Designing an antibody Fv against neurotoxin LmNaTx45.2

The target is the LCN-type CS-alpha/beta domain of neurotoxin LmNaTx45.2 from Lychas mucronatus.

Target sequence: KNGFALDHYGKPWECNLFNVFGPYCNNQCTENKARKGYCCTFTCYCFDLPDDAKILEIGDSRKNYCD

Starting Fv, with heavy and light chains each numbered sequentially: VH: EVQLVQSGAEVKKPGSSVKVSCKASGGNFSNDYYSWVRQAPGQGLEWMGGIFIIFGLTNYAQKFQGRVTITADESTSTAYMELSSLRSEDTAVYYCARQPLSPEKEPRPSWGQGTLVTVSS VL: NFMLTQPHSVSESPGKTVTISCTRSSGPIKNHNIYWYQQRPGSAPTTVIYRNDERPSGVPDRFSGSIDSSSNSASLTISGLKTEDEADYYCQSEDNTEGLTVFGGGTKLTVL

Structure prediction before any mutation:
Amino acid sequence: KNGFALDHYGKPWECNLFNVFGPYCNNQCTENKARKGYCCTFTCYCFDLPDDAKILEIGDSRKNYCD
Amino acid sequence: EVQLVQSGAEVKKPGSSVKVSCKASGGNFSNDYYSWVRQAPGQGLEWMGGIFIIFGLTNYAQKFQGRVTITADESTSTAYMELSSLRSEDTAVYYCARQPLSPEKEPRPSWGQGTLVTVSS
Amino acid sequence: NFMLTQPHSVSESPGKTVTISCTRSSGPIKNHNIYWYQQRPGSAPTTVIYRNDERPSGVPDRFSGSIDSSSNSASLTISGLKTEDEADYYCQSEDNTEGLTVFGGGTKLTVL
């Protein structure tokens, strides 16, 4: 599944203008068993997370935009 | 593949302004970063600035700060660059370049065909 | 700010391999993505490598990109050189501190 992955404390990884074009979000996503990731809307968006991964849920229009 | 089509060549007098357009097709315009890059005759590529479409958030090269304004219209999928107080050294080909943020949808950076702006004294 | 330094020109014979370097003046190159563009005379640039080592569809597999952290540089390698590869090549990256984009000065590749 795709989504904004959550850390141990239930918070997503935040990115900024300083790392938007760099590997930061991809690294966070792959460390959480996703295939890839990128900085979308200042938050790391991950592709192909495990089905049991915790992500921001429900009605997030940013998810549709980032996907 | 995202295609970028720019407005036509312009001849301008010193002290005037020019506004170049860049219309995108074939992708999701709002999910991208659009740069403006110029190339004077016989010279290399020079980045001028860019815009994160979804936020309307711009950043400019220090050299052009105060003279360049970059905007976008999501309804027409068109980015714009306006350069004011033109001088003869601003004579160049102006390119728009799309830098995708997503690694999945249309991940290939794209370039417009270029717009020649000639500033004649 | 940082600079990306490329050799001004390189040349090599058809069928041989050439490597064009792109050295970052400050900050670790591994913390950034590097892009490579080809520009033939009279034409707009086109992308031959994105995100360090990825090739767009339609770009021959004889084009490859790499990163070397020890020299703080990126390389574009073109094997099996063809006369059609004769062009200017630019590397590009970003400035972490200001969100700025920087191009290398460009390298003229001559295939003799």

All structures and binding outcomes here come from computation, and none has been measured.

What happens if we swap heavy serine 30 to lysine, heavy proline 103 to aspartate and light asparagine 96 to arginine?

Result: The candidate ranks worse than the start, which remains the running best. Originally, heavy Ser30 makes a backbone hydrogen bond to target Tyr65, heavy Pro103 meets target Lys36, Tyr38 and Phe47, and light Asn96 meets target Phe18. New charges may suit these largely aromatic patches poorly, but the pose is too uncertain to tell.

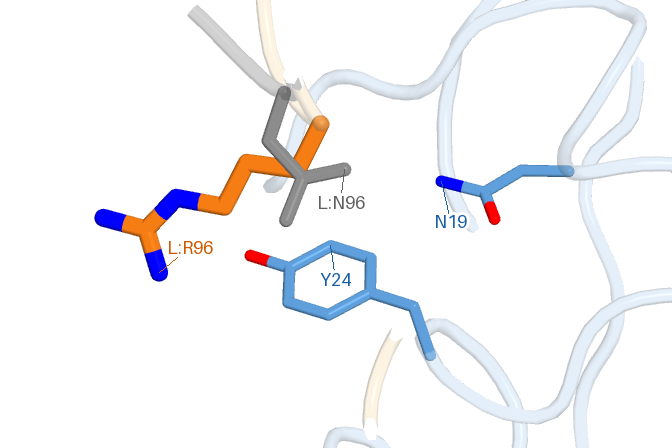
Light asparagine 96 to arginine near target Asn19 and Tyr24, old binder overlaid on the new pose, with the old side chain gray, the new orange and target residues blue. Only one of the repeated predictions is pictured each time, with dashes for its possible hydrogen bonds; some don't hold up in repeat predictions, and the text doesn't count them.

What about heavy asparagine 31 to phenylalanine, heavy isoleucine 54 to glutamine and heavy glutamine 99 to valine?

Result: Predicted affinity falls, and the swaps are dropped. Heavy Asn31 and Ile54 start against target Tyr65, and heavy Gln99 against target Phe21. The candidate cannot be placed reliably, so contacts offer no explanation.

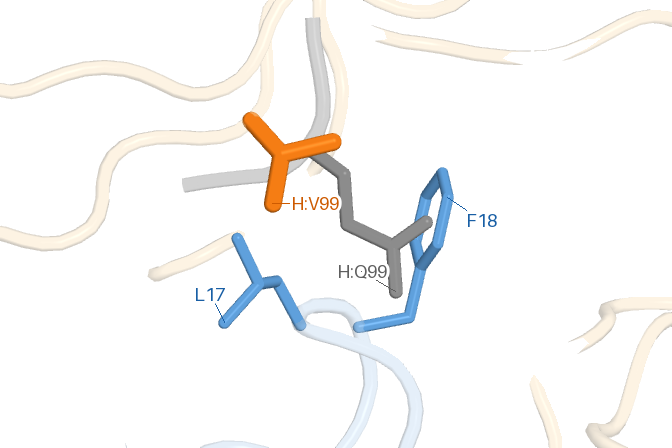
Heavy glutamine 99 to valine, overlaid on the new pose, with target Leu17 and Phe18.

How do heavy serine 102 to glycine, light asparagine 33 to tyrosine and light glutamate 94 to phenylalanine fare?

Result: The candidate scores slightly above the start and becomes the running best. Light Tyr33 trades a hydrogen bond to the target Phe21 backbone for packing against target Gly22 and Pro23. Light Phe94 replaces a charge beside target Phe21 with a ring, plausibly a better partner. Heavy Gly102 only grazes target Tyr38. The pose shifts: heavy Pro103 gains target Tyr65 and Cys66, heavy Asn31 and Ile54 leave that tyrosine, and heavy Leu101 leaves target Tyr38.

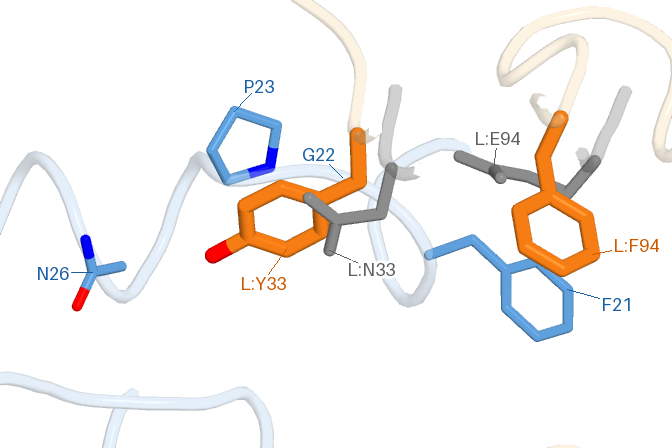
Light asparagine 33 to tyrosine and glutamate 94 to phenylalanine, with target Phe21, Gly22 and Pro23.

What if light tyrosine 33 goes to methionine and light phenylalanine 94 to isoleucine?

Result: Predicted affinity falls sharply, so both rings stay. They cover target Phe21, Gly22 and Pro23, and no dependable pose emerges without them. Hydrophobicity alone seems insufficient at one or both positions.

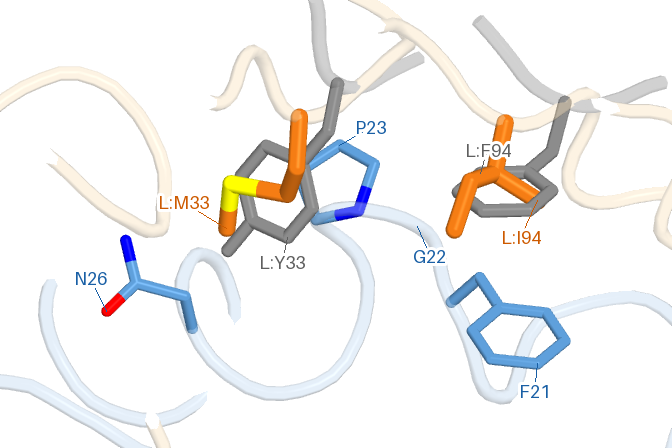
Light tyrosine 33 to methionine and phenylalanine 94 to isoleucine, with target Phe21, Gly22 and Pro23.

What follows from heavy phenylalanine 55 to valine, heavy lysine 105 to glycine and light tyrosine 35 to isoleucine?

Result: The ranking hardly moves, and the running best stands. The smaller heavy Val55 gives up packing against target Leu17 and Phe42, while the other swaps are peripheral. Heavy Asn31 and Ile54 regain target Tyr65, perhaps compensating.

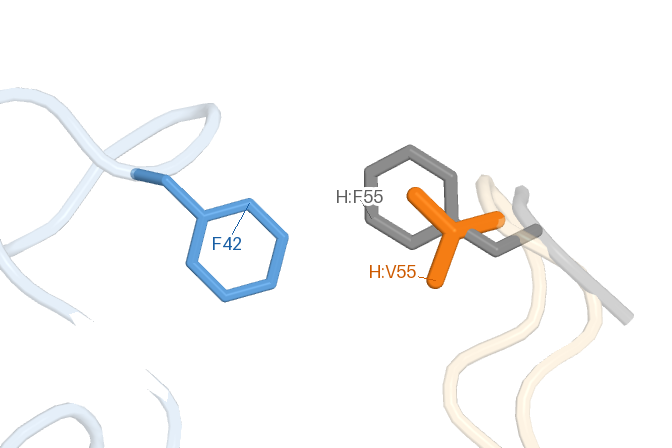
Heavy phenylalanine 55 to valine, overlaid on the new pose, with target Phe42.

How about heavy asparagine 28 to threonine, heavy tyrosine 33 to phenylalanine and light asparagine 96 to serine?

Result: The candidate is slightly disfavored by the calculation and set aside. Heavy Phe33 still meets target Phe21, but light Ser96 loosens from target Phe18 and heavy Thr28 loses a faint touch on target Tyr65. Heavy Phe52 also leaves target Val20, so small packing losses may add up.

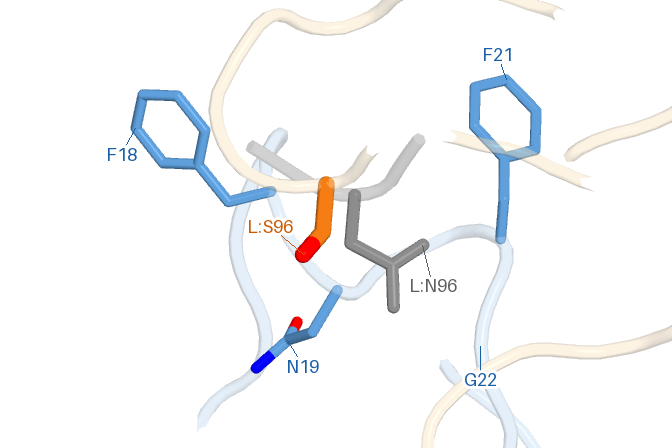
Light asparagine 96 to serine, with target Phe18, Asn19 and Phe21.

Where do heavy asparagine 28 to phenylalanine, heavy tyrosine 33 to valine and light phenylalanine 94 to arginine lead?

Result: The candidate scores about level and is not kept. Heavy Val33 and light Arg94 both retain target Phe21, while heavy Phe28 finds no steady partner. Arginine can lie against a ring, and a new salt bridge from light Asp53 to target Lys36 may offset packing lost elsewhere.

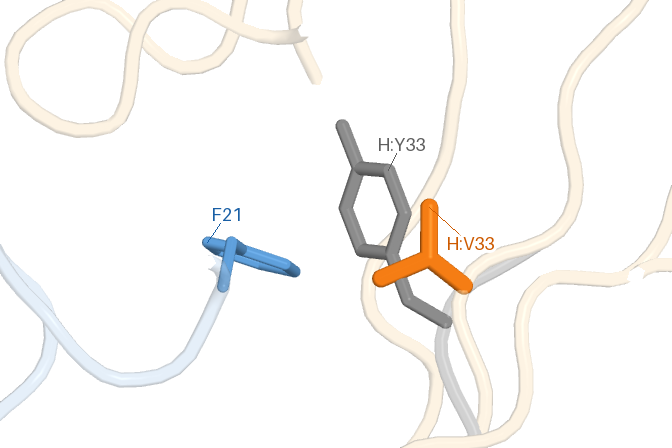
Heavy tyrosine 33 to valine, with target Phe21.

What comes of heavy phenylalanine 55 to methionine, heavy leucine 101 to phenylalanine and light asparagine 96 to isoleucine?

Result: Predicted affinity is about unchanged, and nothing carries forward. Heavy Met55 keeps target Leu17 but loses Phe42, heavy Phe101 moves from target Phe21 to Val20, and light Ile96 adds target Phe21 to Phe18. Nonpolar contact seems merely redistributed.

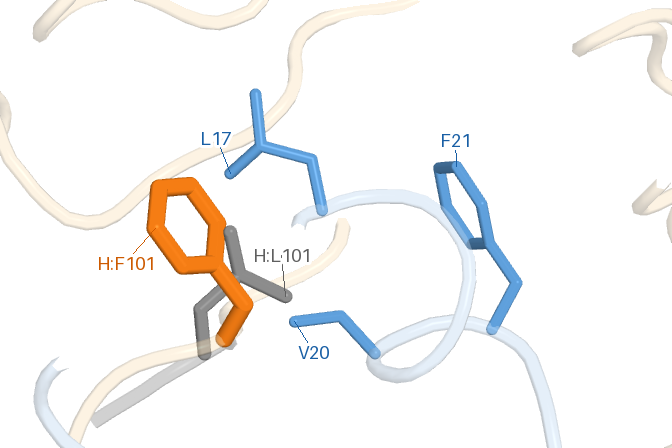
Heavy leucine 101 to phenylalanine, with target Leu17, Val20 and Phe21.

What if light asparagine 31, tyrosine 33 and asparagine 96 all go to aspartate?

Result: The candidate ranks far worse and is discarded. The old residues lie by target Phe18, Gly22 and Pro23, and their replacements have no trustworthy placement. Losing the tyrosine ring, or clustering negative charges against an uncharged surface, could be responsible.

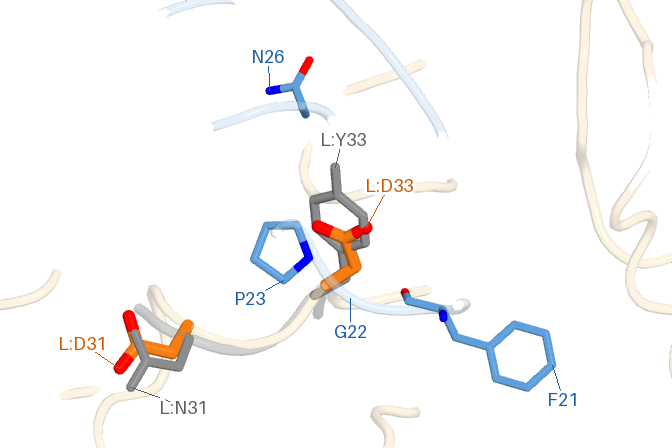
Light tyrosine 33 and asparagine 31 to aspartate, with target Phe21, Gly22 and Pro23.

How does light asparagine 31 to aspartate fare alongside light threonine 101 to phenylalanine?

Result: Predicted affinity rises, and both swaps enter the running best. Light Asp31 skims target Pro23 as the asparagine does, whereas light Phe101 settles against target Phe21, where threonine has no lasting contact. Ring-to-ring packing is the likelier cause, though neither swap is tested alone.

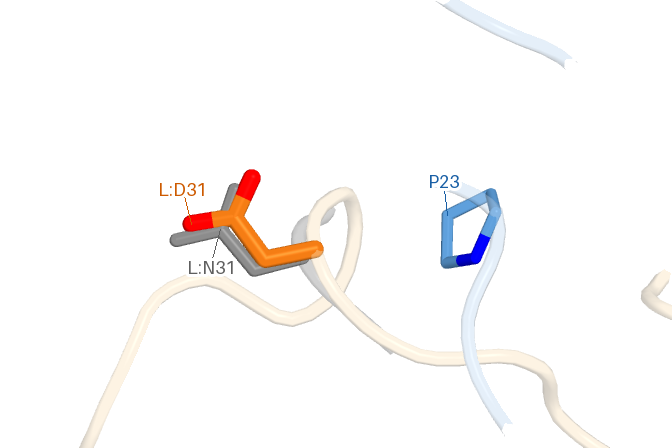
Light asparagine 31 to aspartate, with target Pro23.

What about heavy threonine 58 to proline, light histidine 32 to aspartate and light phenylalanine 94 to tyrosine?

Result: The calculation finds little difference, so the running best holds. Heavy Pro58 stays off the target and light Asp32 stays marginal. Light Tyr94 keeps target Phe21 and adds a hydrogen bond to the target Leu17 backbone, which may only repay the cost of removing water from its hydroxyl.

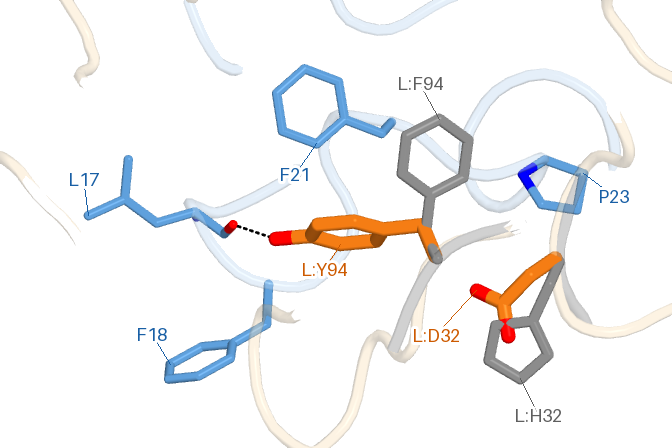
Light phenylalanine 94 to tyrosine and histidine 32 to aspartate, with target Leu17, Phe21 and Pro23.

What happens with light threonine 97 to serine, light glycine 99 to leucine and light phenylalanine 101 to methionine?

Result: The candidate roughly ties in rank and is passed over. Light Leu99 reaches target Leu17 and Phe18, which glycine does not, but light Met101 loses target Phe21. With light Ser97 still peripheral, gain and loss may cancel.

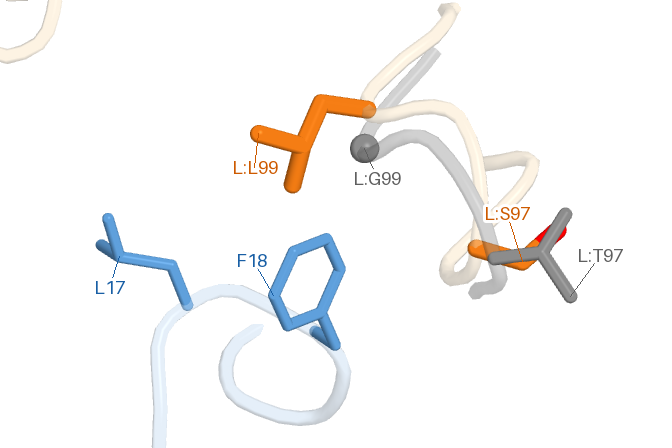
Light glycine 99 to leucine and threonine 97 to serine, with target Leu17 and Phe18.

What if heavy proline 103, light asparagine 96 and light threonine 97 all go to serine?

Result: The combination is computed to be unfavorable and is dropped. Heavy Ser103 meets target Tyr38 instead of Tyr65 and Cys66. Both light serines move closer to target Phe18, so losing proline's fit or rigidity may outweigh those gains.

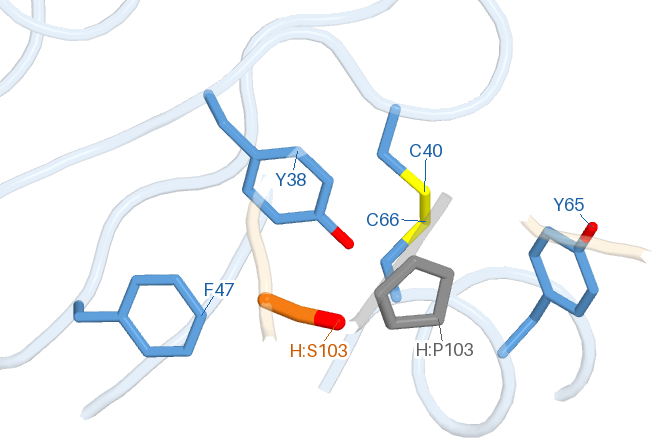
Heavy proline 103 to serine, with target Tyr38, Tyr65 and Cys66.

How do heavy phenylalanine 55 to tyrosine and heavy proline 103 to tryptophan compare?

Result: They score below the running best, which stays. Heavy Tyr55 keeps target Phe42 and adds a hydrogen bond to the target Thr41 backbone. Heavy Trp103 lies against target Lys36, Tyr38 and Phe47 rather than Tyr65 and Cys66, suggesting that bulk does not replace proline's fit.

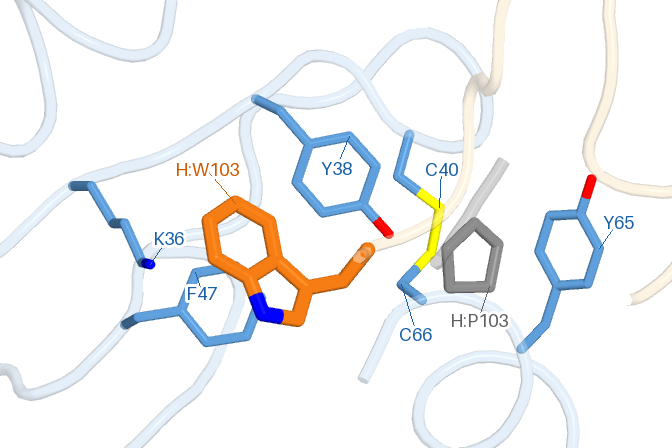
Heavy proline 103 to tryptophan, with target Lys36, Tyr38, Phe47 and Tyr65.

What follows from heavy leucine 57 to threonine, light asparagine 96 to serine and light glutamate 98 to leucine?

Result: Predicted affinity holds about steady, and the swaps are left behind. Heavy Thr57 eases away from target Leu17, while light Ser96 and Leu98 only brush target Phe18. Extra packing by light Tyr33 and Phe94 may balance the loss.

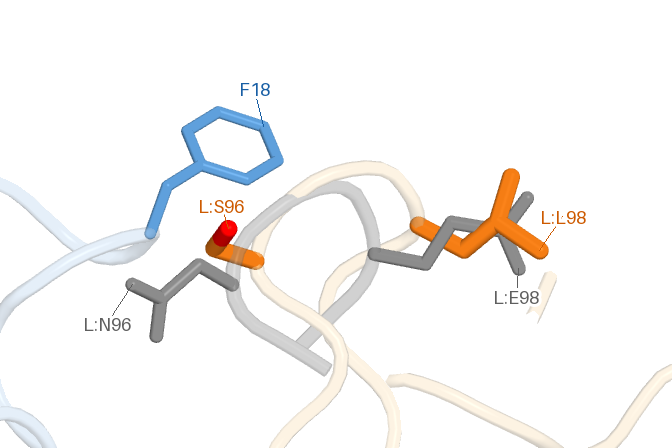
Light asparagine 96 to serine and glutamate 98 to leucine, with target Phe18.

Where do heavy asparagine 31 to tryptophan, heavy leucine 57 to tyrosine and heavy proline 103 to methionine lead?

Result: The calculation disfavors them, so none is kept. Heavy Trp31 exchanges a hydrogen bond to target Tyr65 for packing against target Thr41 and Phe42, and heavy Tyr57 retains target Leu17. Heavy Met103 bonds backbone to backbone with target Tyr65 but loses Cys66. Removing proline is again a plausible cost.

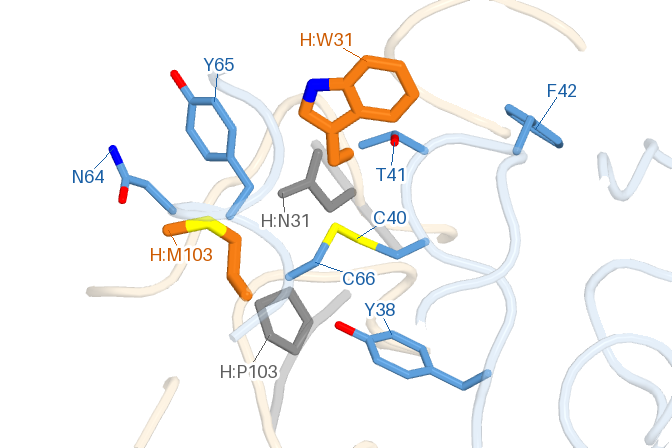
Heavy proline 103 to methionine and asparagine 31 to tryptophan, with target Thr41, Phe42, Tyr65 and Cys66.

What about heavy tyrosine 33 to leucine with heavy leucine 57 to valine?

Result: The pair ranks worse and is not adopted. Heavy Leu33 keeps target Phe21, but heavy Val57 scarcely reaches target Leu17 and heavy Phe52 loses target Val20. Earlier candidates tolerate small residues at each position with similar losses, so contacts do not fully explain the drop.

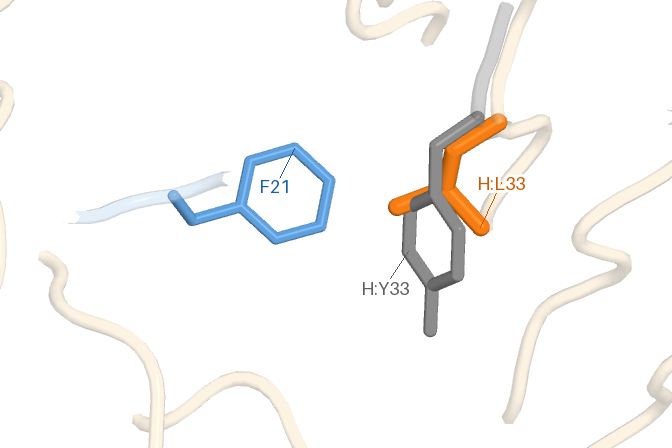
Heavy tyrosine 33 to leucine, with target Phe21.

What comes of heavy glutamate 104 to proline, light histidine 32 to asparagine and light glycine 99 to leucine?

Result: The candidate is favored by the calculation and becomes the running best. Heavy Glu104, initially salt-bridged to target Arg35, has no steady partner by now, whereas proline rests against target Tyr38 and Phe47. Light Leu99 covers target Leu17 and Phe18, this time with light Phe101 retained. Light Asn32 stays marginal, while light Tyr33 gains packing and a backbone hydrogen bond with target Phe21. Added nonpolar contact probably helps, but the credit cannot be divided.

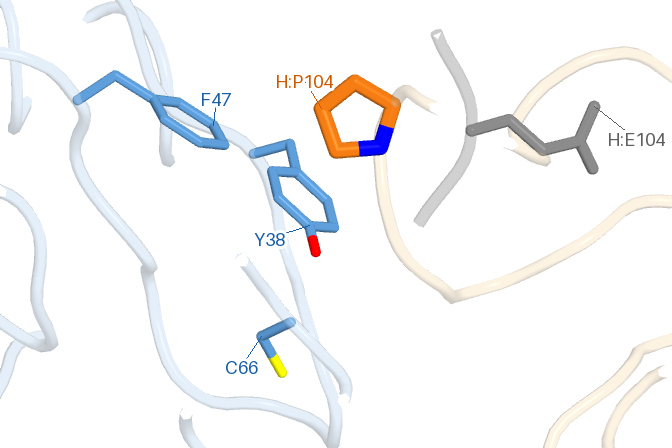
Heavy glutamate 104 to proline, with target Tyr38, Phe47 and Cys66.

This candidate is the overall best and ranks far better than the start, with moderate confidence in its predicted interface. It carries heavy Gly102 and Pro104, and light Asp31, Asn32, Tyr33, Phe94, Leu99 and Phe101.

Final sequence: VH: EVQLVQSGAEVKKPGSSVKVSCKASGGNFSNDYYSWVRQAPGQGLEWMGGIFIIFGLTNYAQKFQGRVTITADESTSTAYMELSSLRSEDTAVYYCARQPLGPPKEPRPSWGQGTLVTVSS VL: NFMLTQPHSVSESPGKTVTISCTRSSGPIKDNYIYWYQQRPGSAPTTVIYRNDERPSGVPDRFSGSIDSSSNSASLTISGLKTEDEADYYCQSFDNTELLFVFGGGTKLTVL

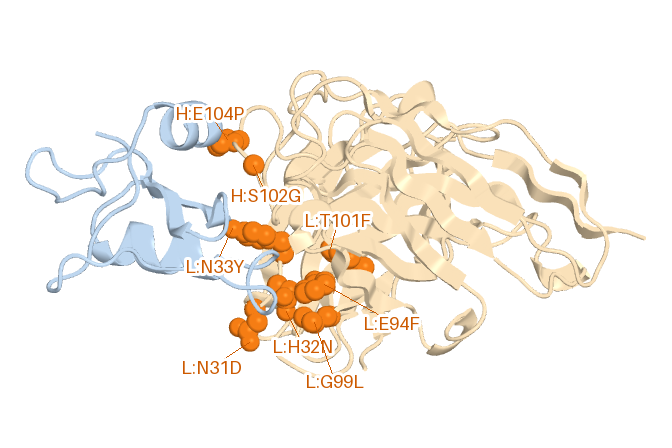
The final complex, with the target pale blue, the binder pale orange and side chains that differ from the start as orange spheres.

The predictions favor enclosing target Phe21 with rings at light 33, 94 and 101, supported by heavy Tyr33, Gln99 and Leu101. Light 94 appears adaptable, since candidates with tyrosine or arginine there hold level. Nonpolar side chains at heavy 52, 55 and 57 and light 99 suit target Leu17, Phe18, Val20 and Phe42, while compact prolines at heavy 103 and 104 suit target Tyr65, Tyr38 and Phe47.

The predictions disfavor candidates that replace light Tyr33 or heavy Pro103, shrink heavy 33 and 57 together, or bring several new charges to this largely nonpolar surface. Because every swap comes with others, these preferences are inferences, but they point toward extending nonpolar packing while preserving what is already there.